# Minibinder variants against a VapC toxin family ribonuclease

The target is a VapC toxin family PIN domain ribonuclease from a Hyphomonadaceae bacterium.

Target sequence: MVVSERTKSRPDAKVCTWLHALDPKTQFISVITIGEIRFGVERLAPSPAKARLQTWLEDLKTIFAGRILPVDLTVCERWGHLRAKVGRSLSVADALIGATAFVHGLAIATRNEHDFKDFGVRVSNPWL

Starting binder sequence: MNIFEFIKENDIVFLVPDEDDEEVLKSKSFRSSFLEFLAATLALSEGISLEEALEQYKEYIKK

Co-folded model of the target and the binder:
């Protein structure tokens, strides 16, 4: 999405151009992850850092417009399958994210590869 | 707390294209592209240049 944004004091035109040049198929985000980010931000004590992260979350939703993947019937069906196959120790959030990745033929980019190893999807740790 | 620290502390997870070759997913090129994307989200959010955002990332991941 192109936004000519005068409310940000010094938007870099190269950043806006770069974000528009990103292949829309490159990065996606689960609605569950949006909720995890909201929780992580809202639990912070009031501070300038919290305010910046709130802004970041709003910008993420704009950047990912059209690429925020819902938990629909197909994802829920896959989630049920995973719970039965892998067992009851799964984090609900992680299993829903894993089911979303499976349904959409996507890989998972995470710092915690072990948490996602059983979901039938490939996992990458970009921070290594 | 910057966004890189936030992502770590909250185990934030992203979804990316699945590649037929797992070596592509683990390549330096793929990892750099993803991290540049994150730096770009910081640059947009803070109203700073991409170069400045990448410097903040480099400070965060000091070896």
């Amino acid at each position: 999405m192109v936004v000519s944004e005068r409310t940000k004091s010094r938007p870099d035109a190269k950043v806006c151009t770069w974000l528009h040049a990103l292949d829309p198929k490159t990065q996606f985000i689960s609605v569950i992850t949006i909720g995890e980010i909201r929780f992580g931000v809202e639990r912070l004590a009031p501070s300038p850092a919290k305010a910046r992260l709130q802004t970041w979350l709003e910008d993420l939703k704009t950047i990912f417009a059209g690429r925020i993947l819902p938990v629909d019937l197909t994802v829920c069906e896959r989630w049920g399958h995973l719970r039965a196959k892998v067992g009851r120790s799964l984090s609900v959030a992680d299993a829903l994210i894993g089911a979303t990745a499976f349904v959409h033929g996507l890989a998972i980019a995470t710092r915690n590869e072990h948490d996602f190893k059983d979901f039938g999807v490939r996992v990458s740790n970009p921070w290594l | 707390m910057n966004i890189f620290e936030f992502i770590k502390e909250n185990d934030i997870v992203f979804l990316v294209p699945d590649e037929d070759d797992e070596e592509v997913l683990k390549s330096k090129s793929f990892r750099s592209s993803f991290l540049e994307f994150l730096a770009a989200t910081l640059a947009l959010s803070e109203g700073i240049s991409l170069e400045e955002a990448l410097e903040q990332y480099k400070e965060y991941i000091k070896k």

All structures and binding effects described here are inferred by computation, not observed in experiments.

## The binder strand and its neighboring helices

For the binder variant L15D/L25Y/T41V, predicted affinity falls sharply relative to the running best, initially the starting design. In that design, L15 lies on the strand against target F28, L106 and I108, L25 meets target A107 and R122, and T41 hydrogen-bonds to target W56. The variant cannot be placed reliably. A charge in the hydrophobic site of L15 is a plausible cause, though the edits cannot be separated.

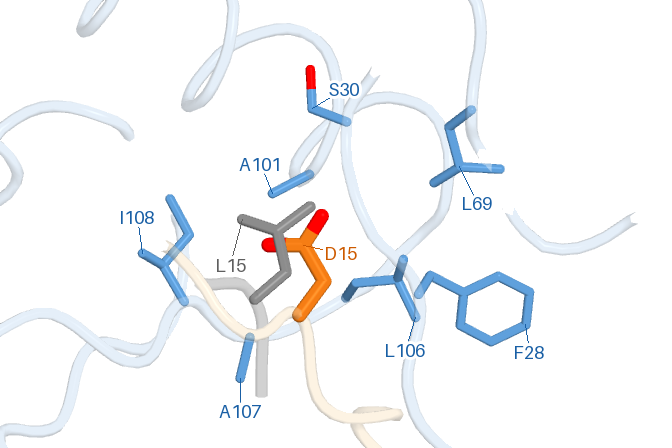
L15D near target F28, L106 and I108, with the old side chain gray, the new one orange and target residues blue. The close-ups each come from a single predicted structure, whose polar contacts are dashed; the discussion ignores those that don't recur across predictions.

I7Y/K8R/F34D, compared with the running best, produces looser predicted binding. In the starting design, I7 of helix 1 touches target W56 and W127, K8 sits by target R111, and F34 of helix 3 covers target Q27, A109, P126 and W127. The variant's position is uncertain, but aspartate seems poorly suited to the mostly nonpolar site of F34.

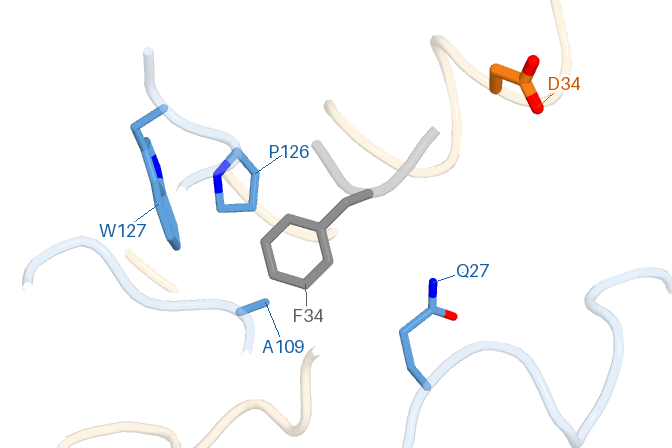
F34D, laid onto the earlier design's pose, beside target Q27, A109, P126 and W127.

In the predictions, K8F/F14M/L15E appears to compromise binding. No dependable complex emerges. The strand gives up the ring that lies against target I29 and F64 and again takes a charge at position 15, either of which could mask the effect of K8F.

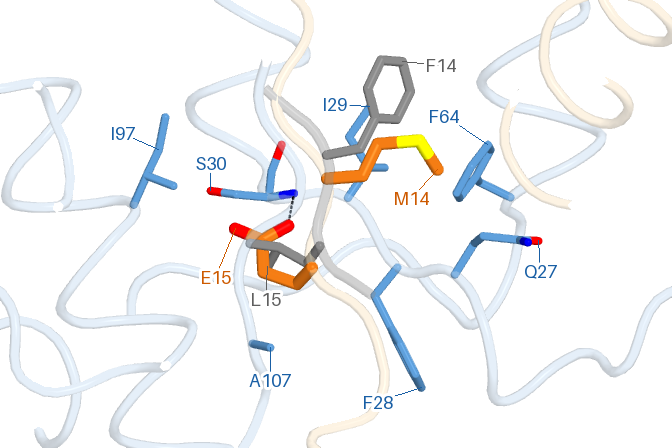
L15E and F14M near target F28, I29 and F64.

Once F6Y/F14D/F34R is introduced, the binder is predicted to become much weaker. Its placement is unresolved. The original F6 nestles among target I37, G40, V41, L53 and W56, so all three edits add polarity at largely hydrophobic sites, which probably explains the loss.

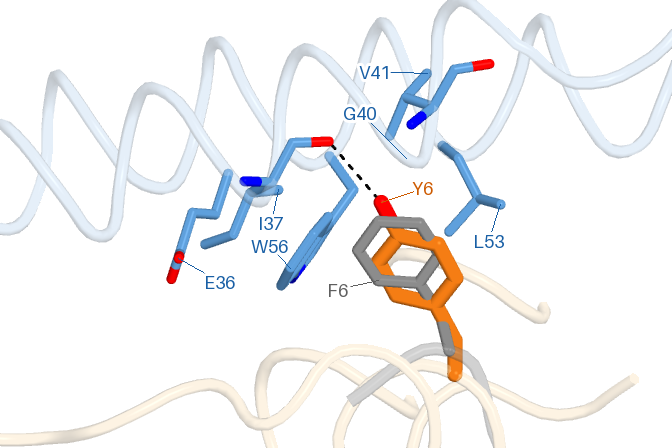
F6Y among target I37, G40, V41, L53 and W56.

## Helix 3 and the surrounding contacts

For the E22W/A40R/G47D variant, predicted affinity falls. Binder W22 gains contact with target R122 and V123, while D47 only grazes the target. On helix 3, R40 keeps the contact A40 has with target W18 but loses L19, suggesting that a long, charged side chain may fit poorly there.

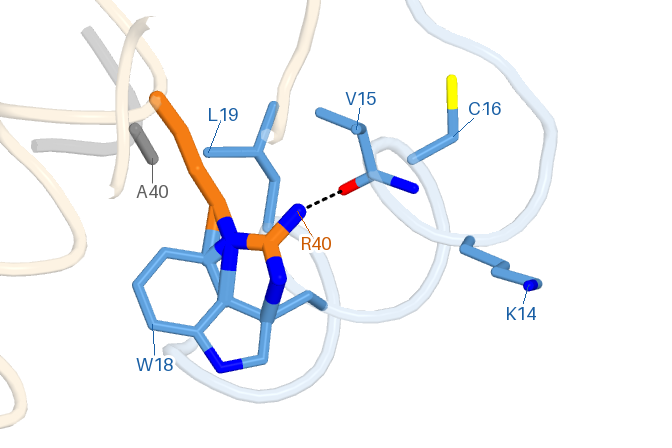
A40R near target W18 and L19.

F30T/E36P/E46H produces looser modelled binding than the running best. Binder T30 loses a faint contact with target S124, and H46 remains beside target R52 without the salt bridge of E46. P36 still touches target W18, but proline may also strain helix 3.

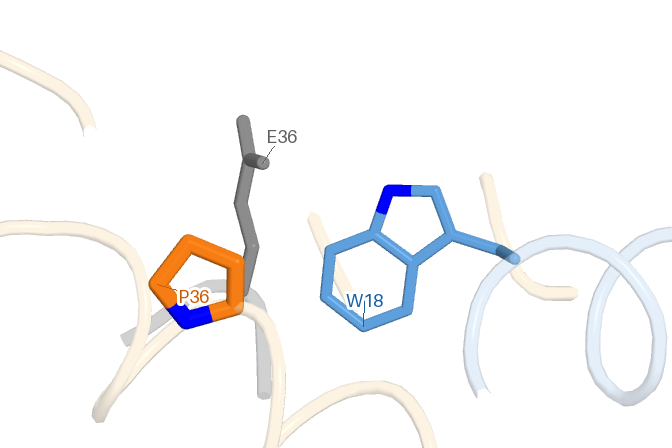
E36P beside target W18.

By computation, L35M appears to be neutral and is not carried forward. The binder's methionine retains leucine's contact with target W127 and adds P126, while contacts elsewhere with target A109 and W18 disappear. Either hydrophobic side chain seems acceptable here.

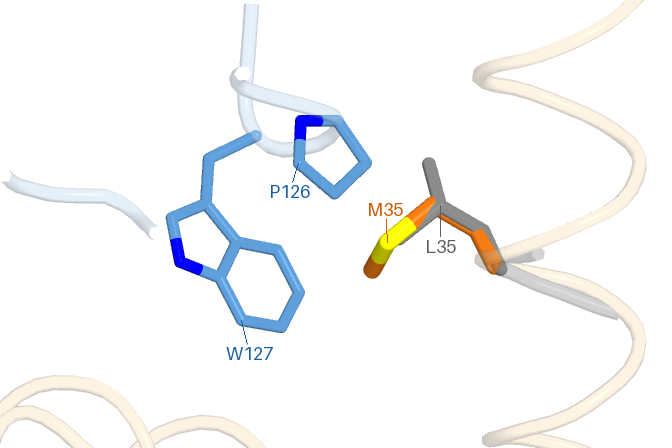
L35M beside target P126 and W127.

With V16A, the binder is expected to be neither tighter nor weaker, and the edit is not kept. Alanine preserves the strand's backbone hydrogen bond with target A107 but no longer reaches A109. Neighboring strand contacts rearrange, with gains that may offset the losses.

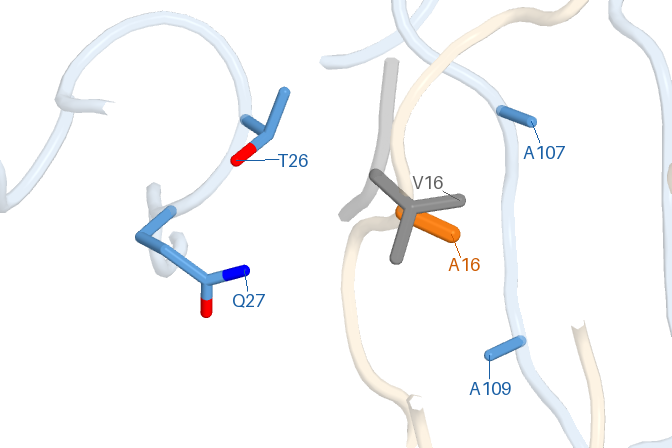
V16A near target A107 and A109.

For the M1Y/K8Q/N10D variant, predicted affinity drops. Binder Y1, like M1, only brushes the target. Q8 removes a positive charge near target R111 but also the contact itself, and D10 loses the hydrogen bond to target R43 despite its complementary charge. This loosening of helix 1 may account for the result.

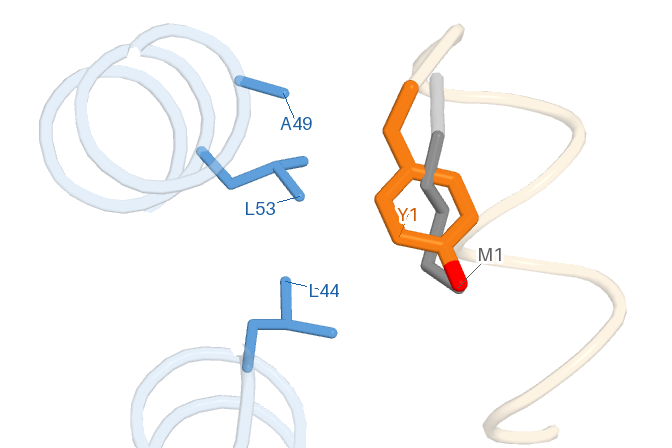
M1Y near target L44, A49 and L53.

I3L/E22S/F34R gives looser predicted binding than the running best. The original I3 touches target W56 and E22 is peripheral, but the variant's contacts cannot be assigned with confidence. Every variant so far with a charge replacing F34 fares poorly, although each carries other edits.

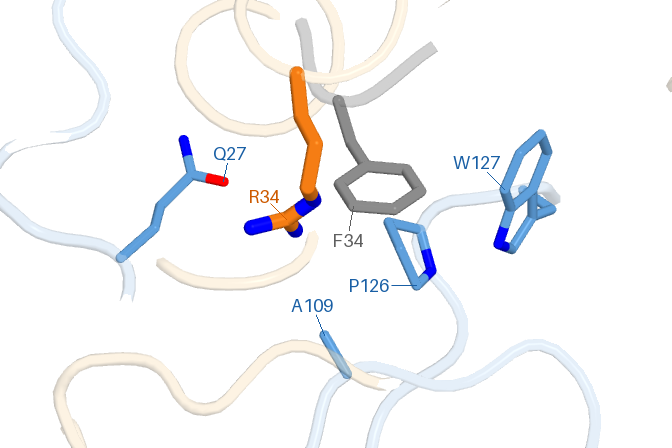
F34R near target Q27, A109, P126 and W127.

## The loop after the strand

In the predictions, P17T/E36K/L38I appears to boost binding greatly, and the variant becomes the running best. Binder P17 merely rests against target T26, whereas T17 forms a backbone-to-backbone hydrogen bond with it and also bonds to the backbone of target K25. Unlike proline, threonine has a backbone NH, which may extend the strand pairing. On helix 3, I38 engages target W127 more fully and K36 leaves target W18, while binder Y57 also gains contact with W127. No single edit can be credited.

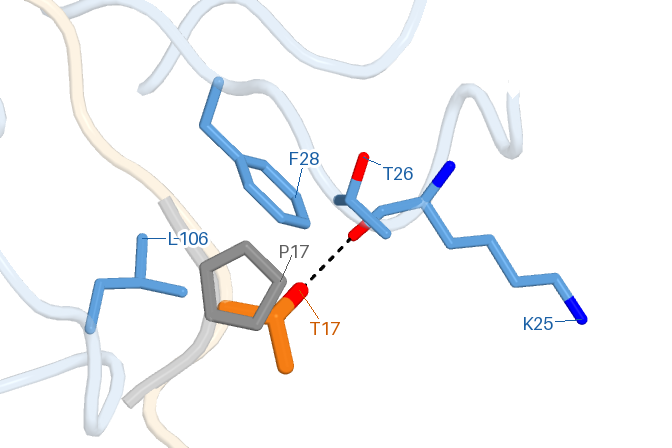
P17T beside target K25 and T26.

Once K8Y/T17I/D18P is introduced, the binder is predicted to weaken. Y8 reaches target W127 as well as R111. However, I17 trades its hydrogen bonds for nonpolar contact with target T26 and F28, and P18 loses the salt bridge to target R122. The loop's losses may outweigh any gain at position 8.

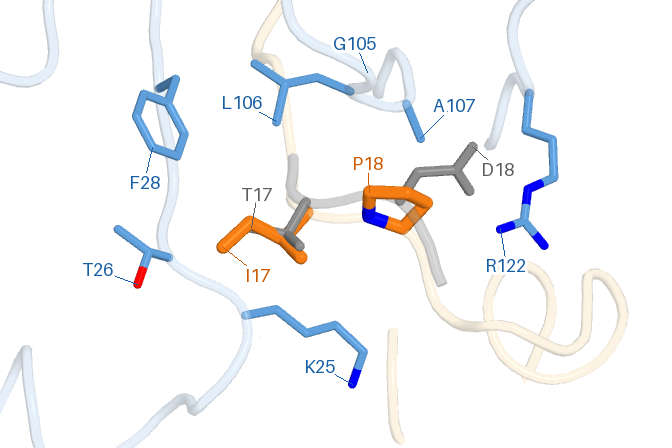
T17I and D18P near target T26, F28, L106 and R122.

For the D18P variant alone, predicted affinity also falls. Binder P18 touches target G105 and L106 but gives up A107 and the salt bridge to R122. The isolated edit supports a role for the aspartate's charge, though proline's rigidity may contribute too.

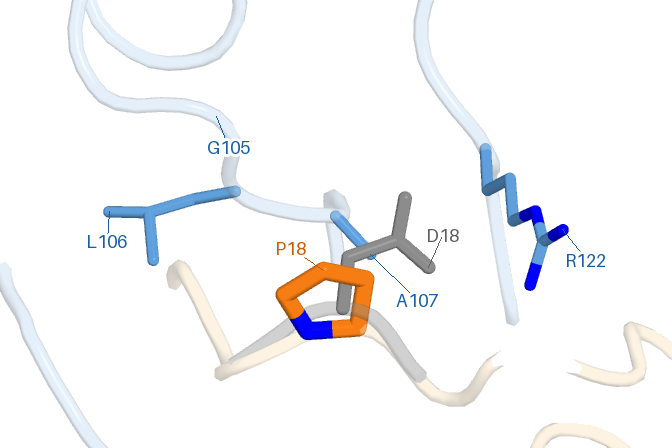
D18P near target G105, L106, A107 and R122.

## Helix 1, the loop and helix 3

F4E, compared with the running best, produces looser computed binding. On helix 1, the binder exchanges an aromatic contact with target W127 for a salt bridge with target R111. The new charge pair apparently fails to compensate for the lost hydrophobic cover.

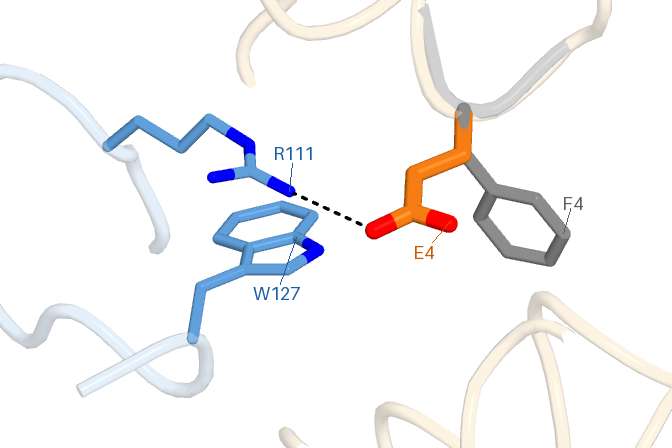
F4E near target R111 and W127.

As modelled, T17K/E22H/K36Y appears to compromise binding. Binder K17 keeps the backbone pairing with target T26 but loses the hydrogen bond to K25, and H22 loses contact with target R122. Y36 gains target W18, seemingly too little to offset these changes.

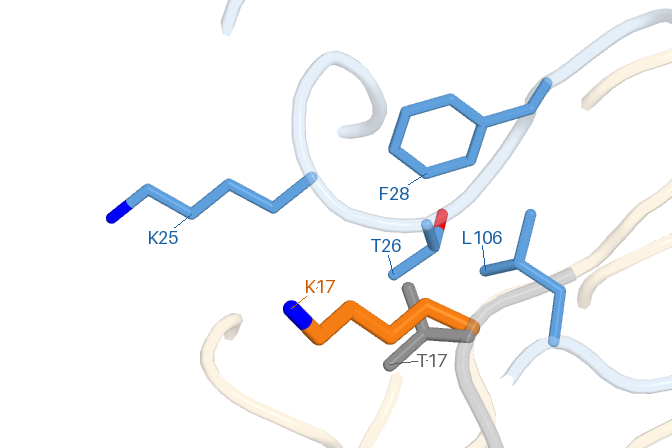
T17K near target K25 and T26.

Once E9K/E19I/K36Y is introduced, the binder is expected to become much weaker. Binder I19 loses the backbone hydrogen bond to target R122, neither K9 nor Y36 holds a lasting contact, and I38 parts from target W127. Replacing acidic residues near target R43 and R122 may hurt, but the contacts do not fully explain so large a drop.

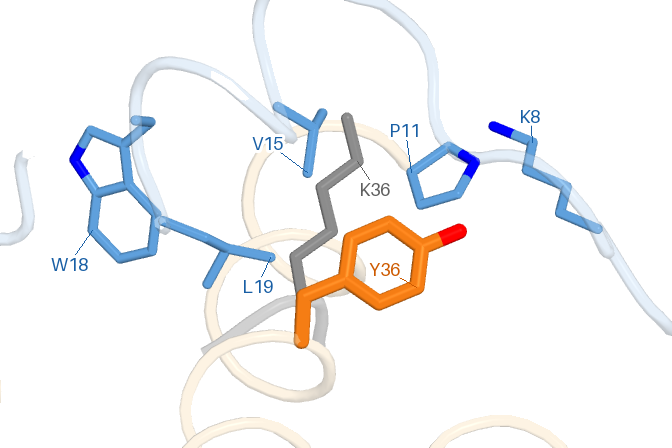
K36Y near target V15, W18 and L19.

For the K8F variant, predicted affinity rises, and it becomes the running best. Binder F8 keeps the contact with target R111 and adds W127. The gain plausibly comes from removing a positive charge beside arginine while further covering the tryptophan. Earlier variants with an aromatic residue here were probably held back by their other edits.

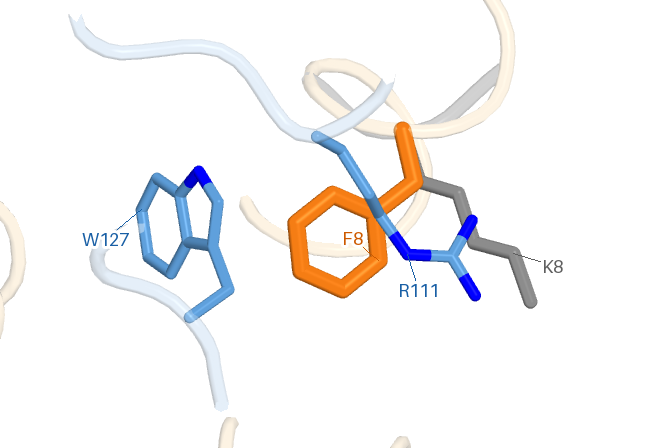
K8F beside target R111 and W127.

## The strand and the start of helix 3

V16A/D18P/F30W produces looser predicted binding than the running best. Binder W30 lies more fully against target S124 and P126, but A16 retains only its backbone bond to target A107. P18 again loses the salt bridge to target R122, consistent with its effect alone.

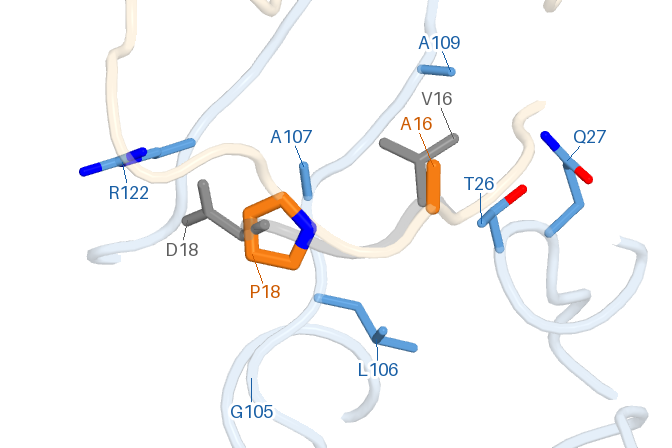
D18P and V16A near target L106, A107 and R122.

By computation, V16A/F30W/L35M appears to compromise binding severely. Binder A16 loses side-chain contact with target A107, W30 touches target P126, and F4, M35 and I38 all lose target W127. V16A and L35M are each predicted to be neutral in the starting design, so the cause may be F30W, the combination or the changed background.

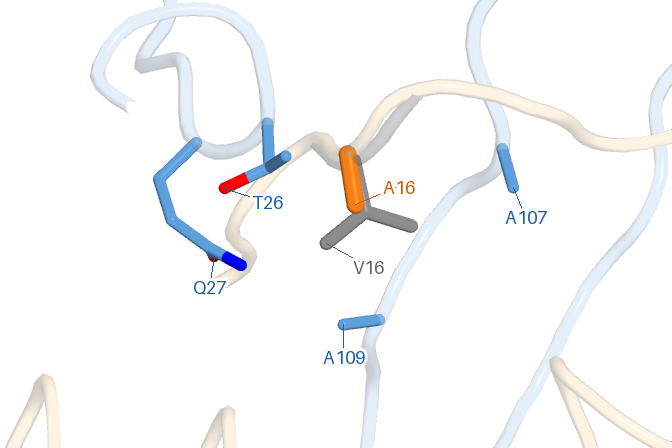
V16A near target A107 and A109.

## The resulting interface

The best design overall carries K8F, P17T, E36K and L38I. It is predicted to bind far better than the start, with a confidently modelled interface.

Final binder sequence: MNIFEFIFENDIVFLVTDEDDEEVLKSKSFRSSFLKFIAATLALSEGISLEEALEQYKEYIKK

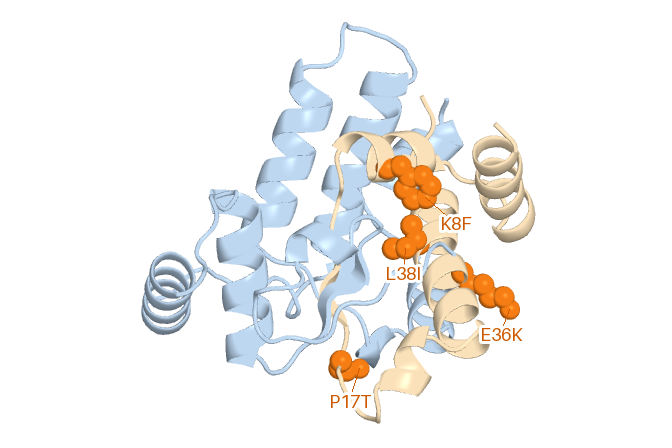
The whole final complex, with the target pale blue, the binder pale orange and side chains that differ from the start as orange spheres.

The predictions favor a binder strand that pairs with target F28, A107 and A109, with hydrophobic side chains at binder positions 14 and 15. They favor a following loop that hydrogen-bonds to target T26 through T17 and pairs D18 with target R122.

On the binder's helices, they favor nonpolar cover for target W127 from F4, I7, F8, F34 and I38, with the best single-edit evidence for phenylalanine at positions 4 and 8. The best design also keeps F6 in the hydrophobic site beside target W56, N10 hydrogen-bonded to target R43, and E46 paired with target R52.

The predictions argue against proline at binder position 18 and glutamate at position 4. On the less direct evidence of combined edits, they also disfavor charges at positions 14, 15 and 34, and changes that strip hydrogen bonds from the loop after the strand.